# Shaping a nanobody against a Rhizobium PTS EIIA domain

The target was a PTS EIIA type-2 domain-containing protein from an unclassified Rhizobium: MLLSDCLPLENVVVNLSASSKRELIGKLTDVAARKTGADAAAILKAITTREELGSTGVGNGVAMPHAAVAGLDASFCMFVRLPKPVEFEAVDDVPVDLVVLVLTPAISQGQNLNVLSCAARRLRDCNVLSAVRTARSAEEVFLVLTNEQVS

The starting binder was a 126-residue nanobody: DVQLVESGGGLVQAGGSLRLSCAASGFTLDDYDMYWGRQAPGKGREWVSGINVLFRTTAYASSVKGRFTISRDNAKNTLYLQMNNLKPEDTALYYCVKAEEIIFFARNLDNAFVYWGQGTQVTVSS

Modelled complex:
Amino acid sequence: MLLSDCLPLENVVVNLSASSKRELIGKLTDVAARKTGADAAAILKAITTREELGSTGVGNGVAMPHAAVAGLDASFCMFVRLPKPVEFEAVDDVPVDLVVLVLTPAISQGQNLNVLSCAARRLRDCNVLSAVRTARSAEEVFLVLTNEQVS
Amino acid sequence: DVQLVESGGGLVQAGGSLRLSCAASGFTLDDYDMYWGRQAPGKGREWVSGINVLFRTTAYASSVKGRFTISRDNAKNTLYLQMNNLKPEDTALYYCVKAEEIIFFARNLDNAFVYWGQGTQVTVSS
Repeated sequence: MLLSDCLPLENVVVNLSASSKRELIGKLTDVAARKTGADAAAILKAITTREELGSTGVGNGVAMPHAAVAGLDASFCMFVRLPKPVEFEAVDDVPVDLVVLVLTPAISQGQNLNVLSCAARRLRDCNVLSAVRTARSAEEVFLVLTNEQVS
Repeated sequence: DVQLVESGGGLVQAGGSLRLSCAASGFTLDDYDMYWGRQAPGKGREWVSGINVLFRTTAYASSVKGRFTISRDNAKNTLYLQMNNLKPEDTALYYCVKAEEIIFFARNLDNAFVYWGQGTQVTVSS
């Protein structure tokens, strides 16, 4: 599976800002609800419940919030670049400026792993992180993320 | 069946070093986020170090950063904690911890779905 198989250009967001982890999760929820048609309260509860198990801030300024959501019809992947990093309780204490949100239907919970693995493979490459952070547009971010080789 | 067997603890003088080992069976170590936790006498369990499988990121509690190093040997299916410049405050029962979710590093182990080993005692004399 390639990241291009699950991340469409319209789900690359470069104009979202937040001043706190709570605000960030709320805004991610609102955008995801608009794009999926799923209930915002259900999305928020699912993300928050998963985050309480441990922060999805995985290091190097990257967070990968994810959850299975009741009432979601299809898997949803969204990439977000923040103009200002947000404290996210990440494992390396680095504030987060790059977010991959993955939501799956409750009956397809195992699909989270495939999408998260694809995103992680791209985002652990420091050259990819630098290119995404300096990109001038959502389209440029999308092209950087989806220019990948199957390993 | 998942098993985590810690070893390498003991009595050591302050400034000394120990290497803890955690032999894993029933699963492939490199497929899961793994941690070291500890419990000092009269205290709750404390997160010490972790390694994230997807990002290959390591992280440390501030009290041990620069002194402890987490690593894994996938051929031996074994997790390690190299502890240098040990202090009396490091005295604790040390646990190897496996995440039930294979994706995420949990920093608050009280709220995580994790599997704990039996622990190995480290005692640091002054």

The site combined hydrophobic target loop residues, including V58, V62, M64 and V91, with H66 on a strand and a helical surface running from L113 to R124. The nanobody met it with CDR2 and CDR3. Numbering here is sequential along each chain, with no antibody scheme, and every mutation belongs to the nanobody.

All structures and binding outcomes came from computation, and none was measured. Each variant was built on the best design so far, the incumbent, and compared with it.

## The CDR3 tip and CDR2 position 57

The first variant was I103L, at a CDR3 residue that had rested against target L113. It brought a large predicted gain and became the incumbent. L103 gave up that contact and formed a backbone hydrogen bond to target R50. The binder's I102 also gained a backbone hydrogen bond to target H66 and packing on target L116, while binder N108 reached target L53. Leucine branches farther from the backbone than isoleucine, which may have let the loop settle differently.

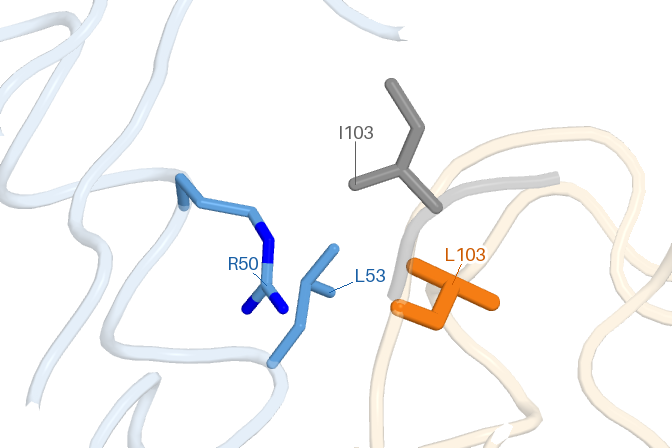
I103L near target R50 and L53, with the old binder laid onto the new pose, the old side chain gray, the new one orange and target residues blue. The close-ups each come from a single predicted structure, whose polar contacts are dashed; only those that persist from model to model count as bonds in the text.

T57K/L103F changed a CDR2 threonine that grazed target V58 and the leucine bonded to target R50. The predicted loss was large. K57 made a salt bridge with target D92 and a hydrogen bond to target N60, and F103 kept its bond while reaching target L116. However, binder I102 lost its hold on target H66 and L116, perhaps displaced by the neighboring ring.

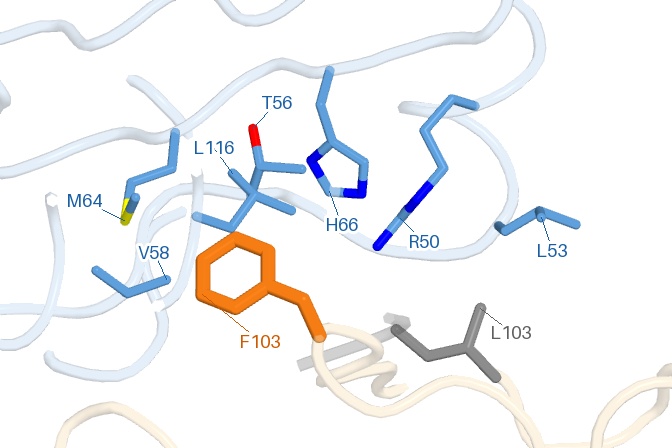
L103F with target R50, H66, L116 and nearby residues.

T57N/F104L revisited that threonine and replaced a phenylalanine lying on target T56, V58, M64 and H66. The pair gave a predicted gain and was carried forward. N57 hydrogen-bonded to the backbone of target V58, and L104 covered most of the old patch, apart from M64. An amide suits an exposed backbone, but neither mutation was tested alone.

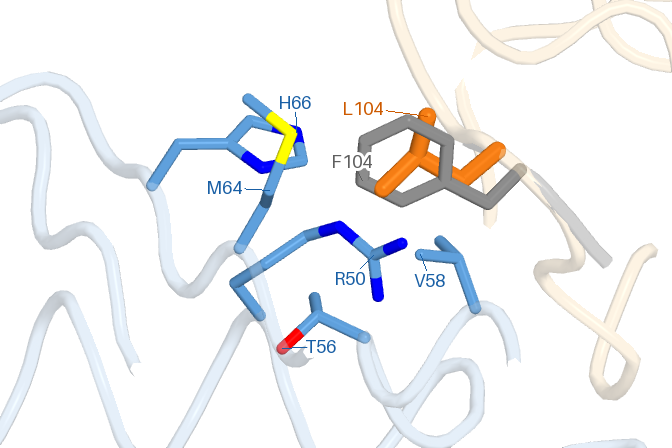
F104L among target T56, V58, M64 and H66.

## The helical surface and the periphery

L54A shortened a CDR2 leucine that packed on target L116 and S117 and bonded through its backbone to target R124. A large predicted loss followed. Alanine preserved the hydrogen bond but none of the packing, suggesting that the side chain's coverage of the helix mattered.

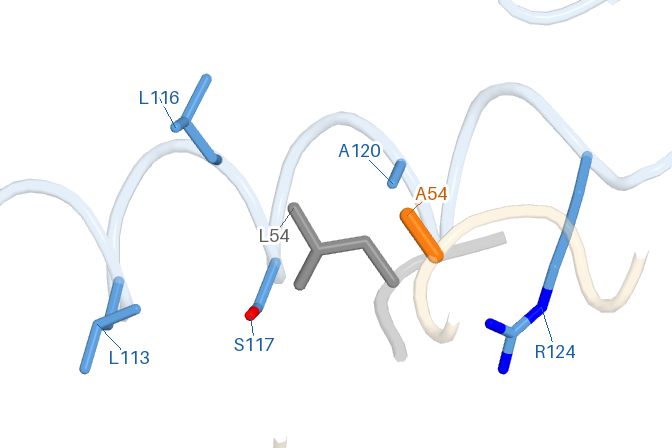
L54A opposite target L116, S117, A120 and R124.

In D31E/N111R/F113R, only N111 had touched the target, lightly, at L53; D31 in CDR1 and F113 in CDR3 had no steady partner. This variant took over as incumbent with a predicted gain. R111 still only brushed target L53, and the other two stayed out of steady contact, so the contacts did not explain the result.

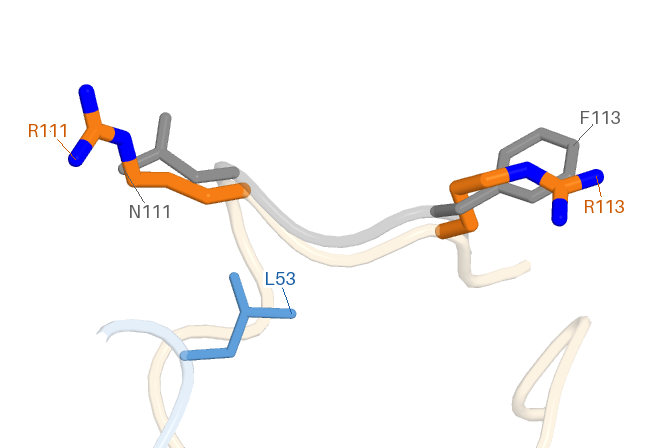
N111R and F113R, shown with target L53.

A59M lengthened a CDR2 alanine that sat against target V91. The result was a predicted loss. Methionine still met V91, but the binder's F55, R56 and L104 lost packing on target V62, R124 and T56, respectively. The longer chain may have nudged the nanobody away.

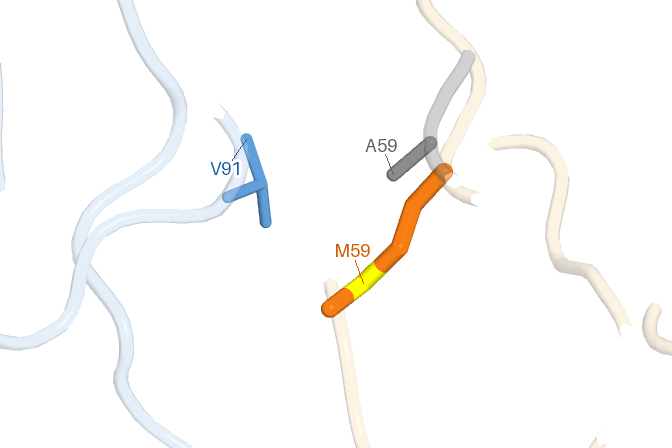
A59M beside target V91.

L54I/I102L swapped isomers at two positions. L54 had covered target L116, S117 and A120 and bonded to R124, while I102 had covered target L113 and L116 and bonded to H66. Together the swaps produced a large predicted loss. I54 kept its hydrogen bond but shifted its packing to target L113; L102 kept its packing but lost its bond. Side-chain shape seemed to matter even at constant size.

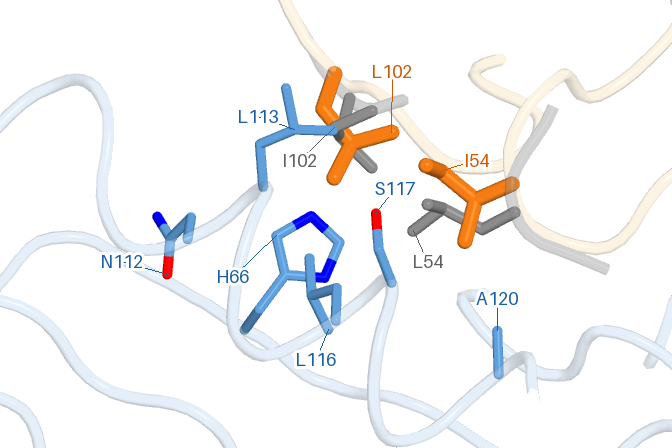
L54I and I102L along target H66, L113, L116, S117 and A120.

## Around target V58 and R124

N52L/F105I altered an asparagine at the edge of target V58 and a phenylalanine resting on target V91. The predicted loss was large. The pose shifted: both new residues reached V91, and I105 added packing on target S55 and V58 and a backbone hydrogen bond to S55. Meanwhile, binder I102 let go of target H66 and L116. The new contacts apparently could not make up for the old arrangement.

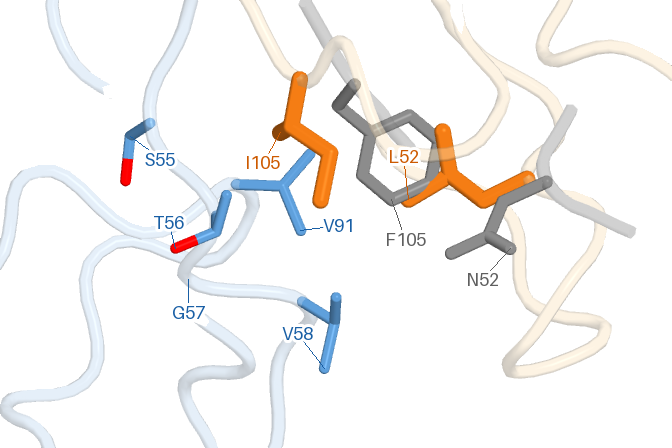
F105I and N52L near target S55, V58 and V91.

R56D/N57T replaced an arginine that packed on target R124 despite their like charges, along with the asparagine bonded to target V58. It came out as a large predicted loss. An acid near an arginine might promise a salt bridge, yet neither new residue held a steady contact. Binder F55 also lost target V62, and binder R107 lost its hydrogen bond to the backbone of target E89. The original packing and bond may have outweighed any repulsion.

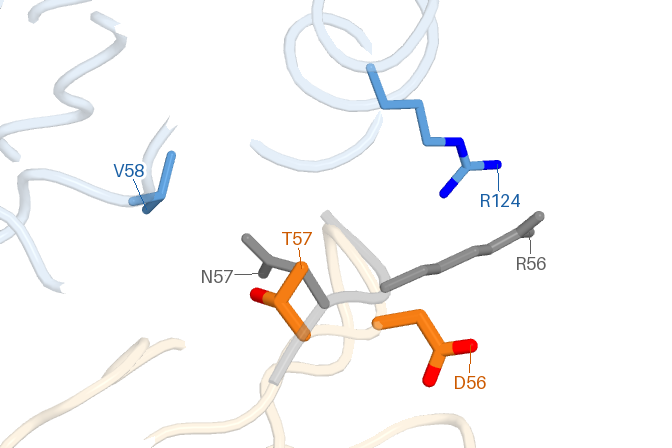
R56D and N57T with target V58 and R124.

L29I/R56D/N57T combined the same changes facing target R124 and V58 with one at a CDR1 leucine lacking steady contact. This time there was a plain predicted loss. None of the new residues engaged steadily, and binder A59 came off target V91. The contacts did not reveal why the setback was milder.

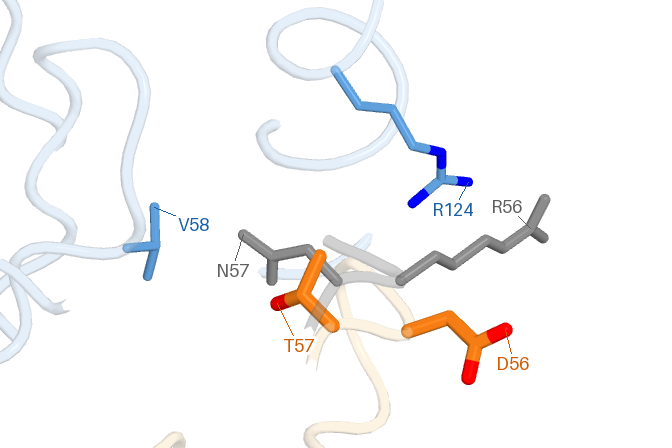
R56D and N57T in the L29I variant, with target V58 and R124.

R56D/N57T/R111K joined that CDR2 pair to a change at the arginine skimming target L53. It registered a large predicted loss. K111 behaved much like arginine, D56 found no partner, and T57 only grazed target V58. Binder F55 again lost target V62, pointing to the shared pair as the likelier cause.

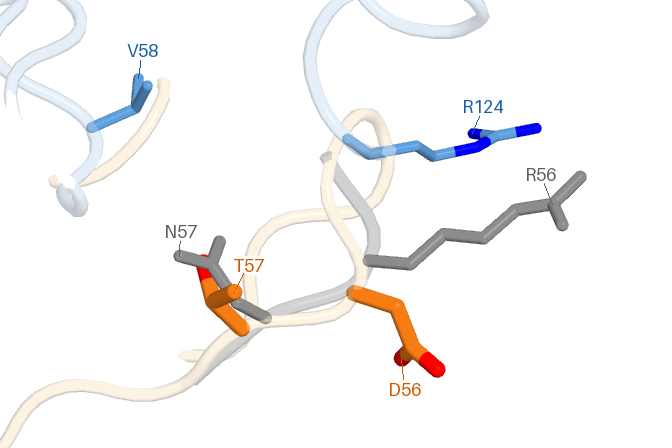
R56D and N57T in the R111K variant, with target V58 and R124.

## The hydrophobic patch and the CDR3 flank

F55N/F105E/A112G changed three nonpolar residues. F55 had nestled among target V58, V62, M64, A120, L123 and R124, while F105 met target V91 and A112 met target L53. The variant suffered a large predicted loss. It could not be placed on the target with confidence, so its contacts were unknown. Removing so much hydrophobic surface was a plausible cause.

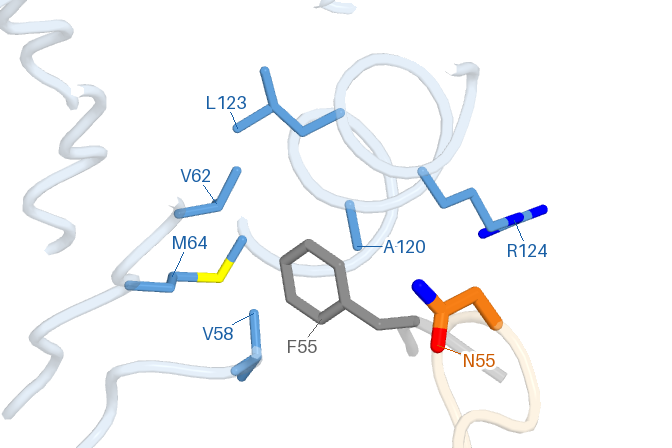
F55N near target V58, V62, M64 and L123, with the variant laid onto the earlier design's pose.

F55V/L104F shrank the same CDR2 phenylalanine and restored a ring where leucine lay on target T56, V58, M64 and H66. This too was a large predicted loss. F104 matched the leucine's contacts, but V55 reached only target V58. Valine was probably too short to span the pocket.

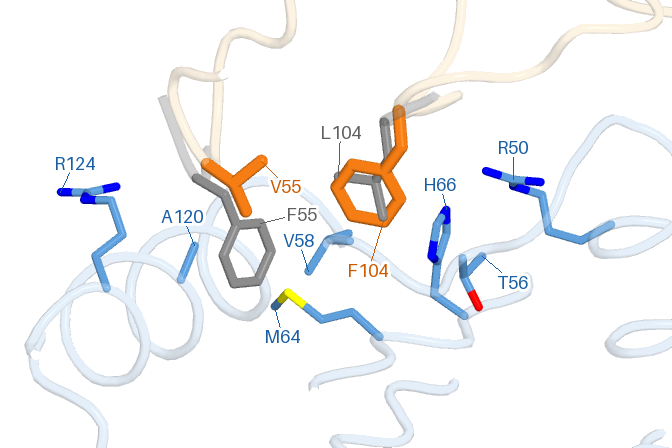
L104F and F55V with target T56, V58, M64, H66, A120 and R124.

I102F/A106F enlarged the isoleucine held against target H66, L113 and L116 and an alanine touching target L53. The computation returned a large predicted loss. F106 still met L53, but F102 retained only L113, and binder L103 lost its bond to target R50. The added bulk may have unseated the loop.

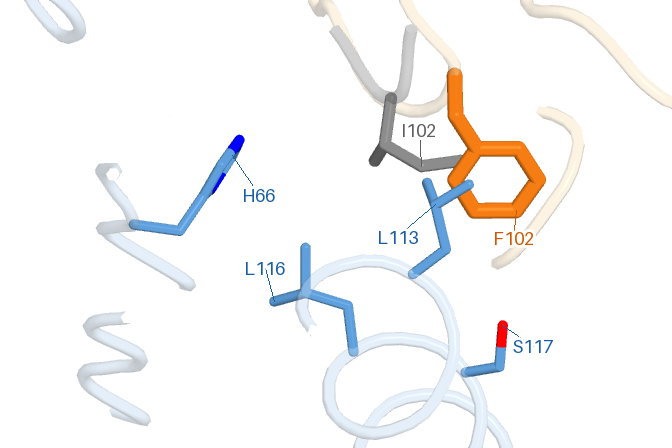
I102F near target H66, L113, L116 and S117.

N108W replaced an asparagine that packed on target L53 and shared a backbone hydrogen bond with it. On its own it caused a large predicted loss. Tryptophan kept both interactions, though neighboring R107 lost its bond to target E89. Crowding was possible, but the contacts explained little of so big a drop.

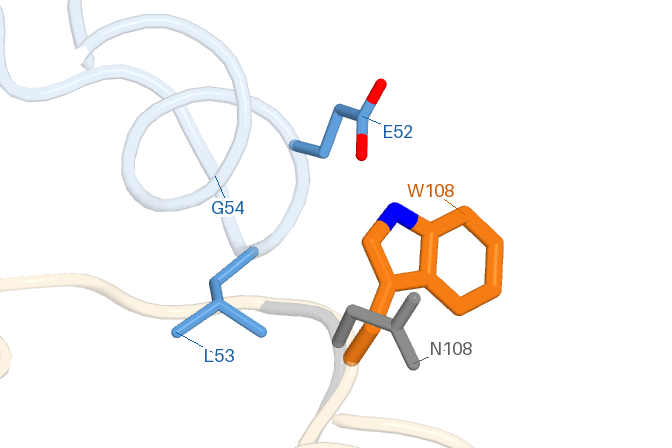
N108W beside target E52, L53 and G54.

R56D/N57T/L104M returned to the residues facing target R124 and V58, and also changed the leucine on target T56, V58, M64 and H66. The outcome was a large predicted loss. M104 traded T56 for target L116, D56 had no steady contact, and T57 made no hydrogen bond. Since the CDR2 pair had fared poorly already, methionine's own effect was unclear.

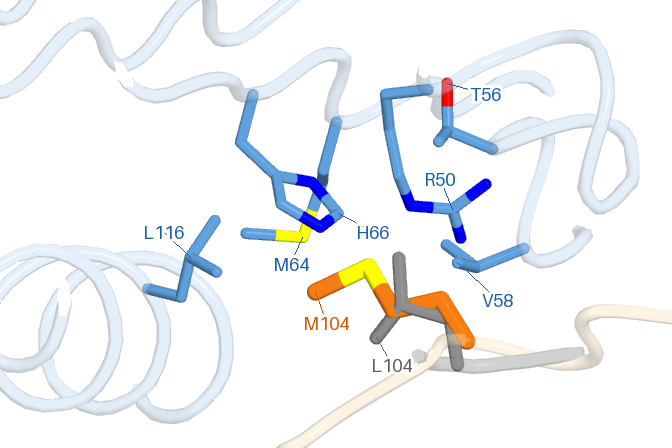
L104M among target T56, V58, M64, H66 and L116.

F55W/N57H/L103F altered the pocket-filling phenylalanine and the residues bonded to target V58 and R50. It ended in a large predicted loss. W55 preserved the pocket contacts and added a hydrogen bond to the V58 backbone, but H57 and F103 lost their bonds. As in the earlier L103F variant, binder I102 released target H66 and L116, which cast suspicion on the ring at 103.

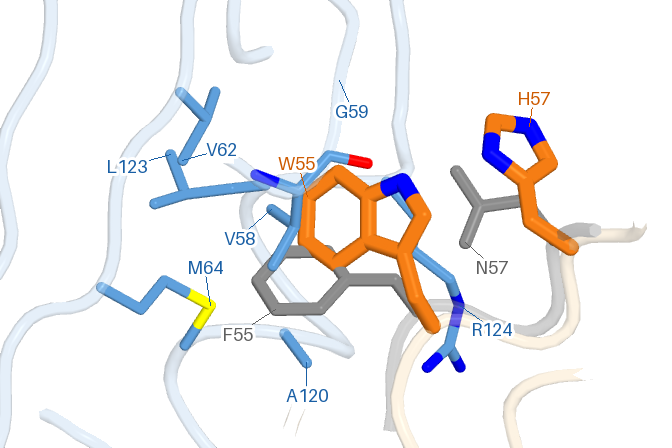
F55W and N57H with target V58, V62, M64, L123 and R124.

## What the target asked of a binder

The best design carried D31E/T57N/I103L/F104L/N111R/F113R. It showed a large predicted gain over the start, with a confidently modelled interface.

Its sequence was: DVQLVESGGGLVQAGGSLRLSCAASGFTLDEYDMYWGRQAPGKGREWVSGINVLFRNTAYASSVKGRFTISRDNAKNTLYLQMNNLKPEDTALYYCVKAEEILLFARNLDRARVYWGQGTQVTVSS

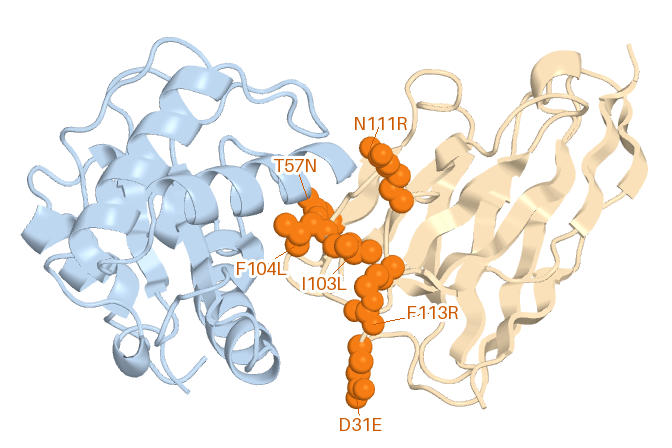
The final complex, with the target pale blue, the binder pale orange and side chains that differ from the start as orange spheres.

In CDR2, the predictions favored leucine at 54 against the target's L116–A120 helix surface, and phenylalanine at 55 in the pocket lined by target V58, V62, M64 and L123. They preferred a small residue at 59 beside target V91. They also favored keeping binder R56 and N57, packed on target R124 and bonded to target V58, although most of that evidence came from paired mutations.

In CDR3, they favored aliphatic side chains at the tip: I102 against target L113, L116 and H66, L103 with its backbone bonded to target R50, and L104 over target T56, V58, M64 and H66. Binder F105 covered target V91, while binder A106, R107, N108 and A112 gathered around target L53. Of the retained mutations, only I103L had been tested alone.

The predictions argued against trimming the hydrophobic anchors at binder 54 and 55, adding bulk at 59 or 108, or installing R56D/N57T to match charges. Variants with rings at 102, 103 or 106 also fared poorly. New contacts tended not to help when the existing backbone hydrogen bonds were lost.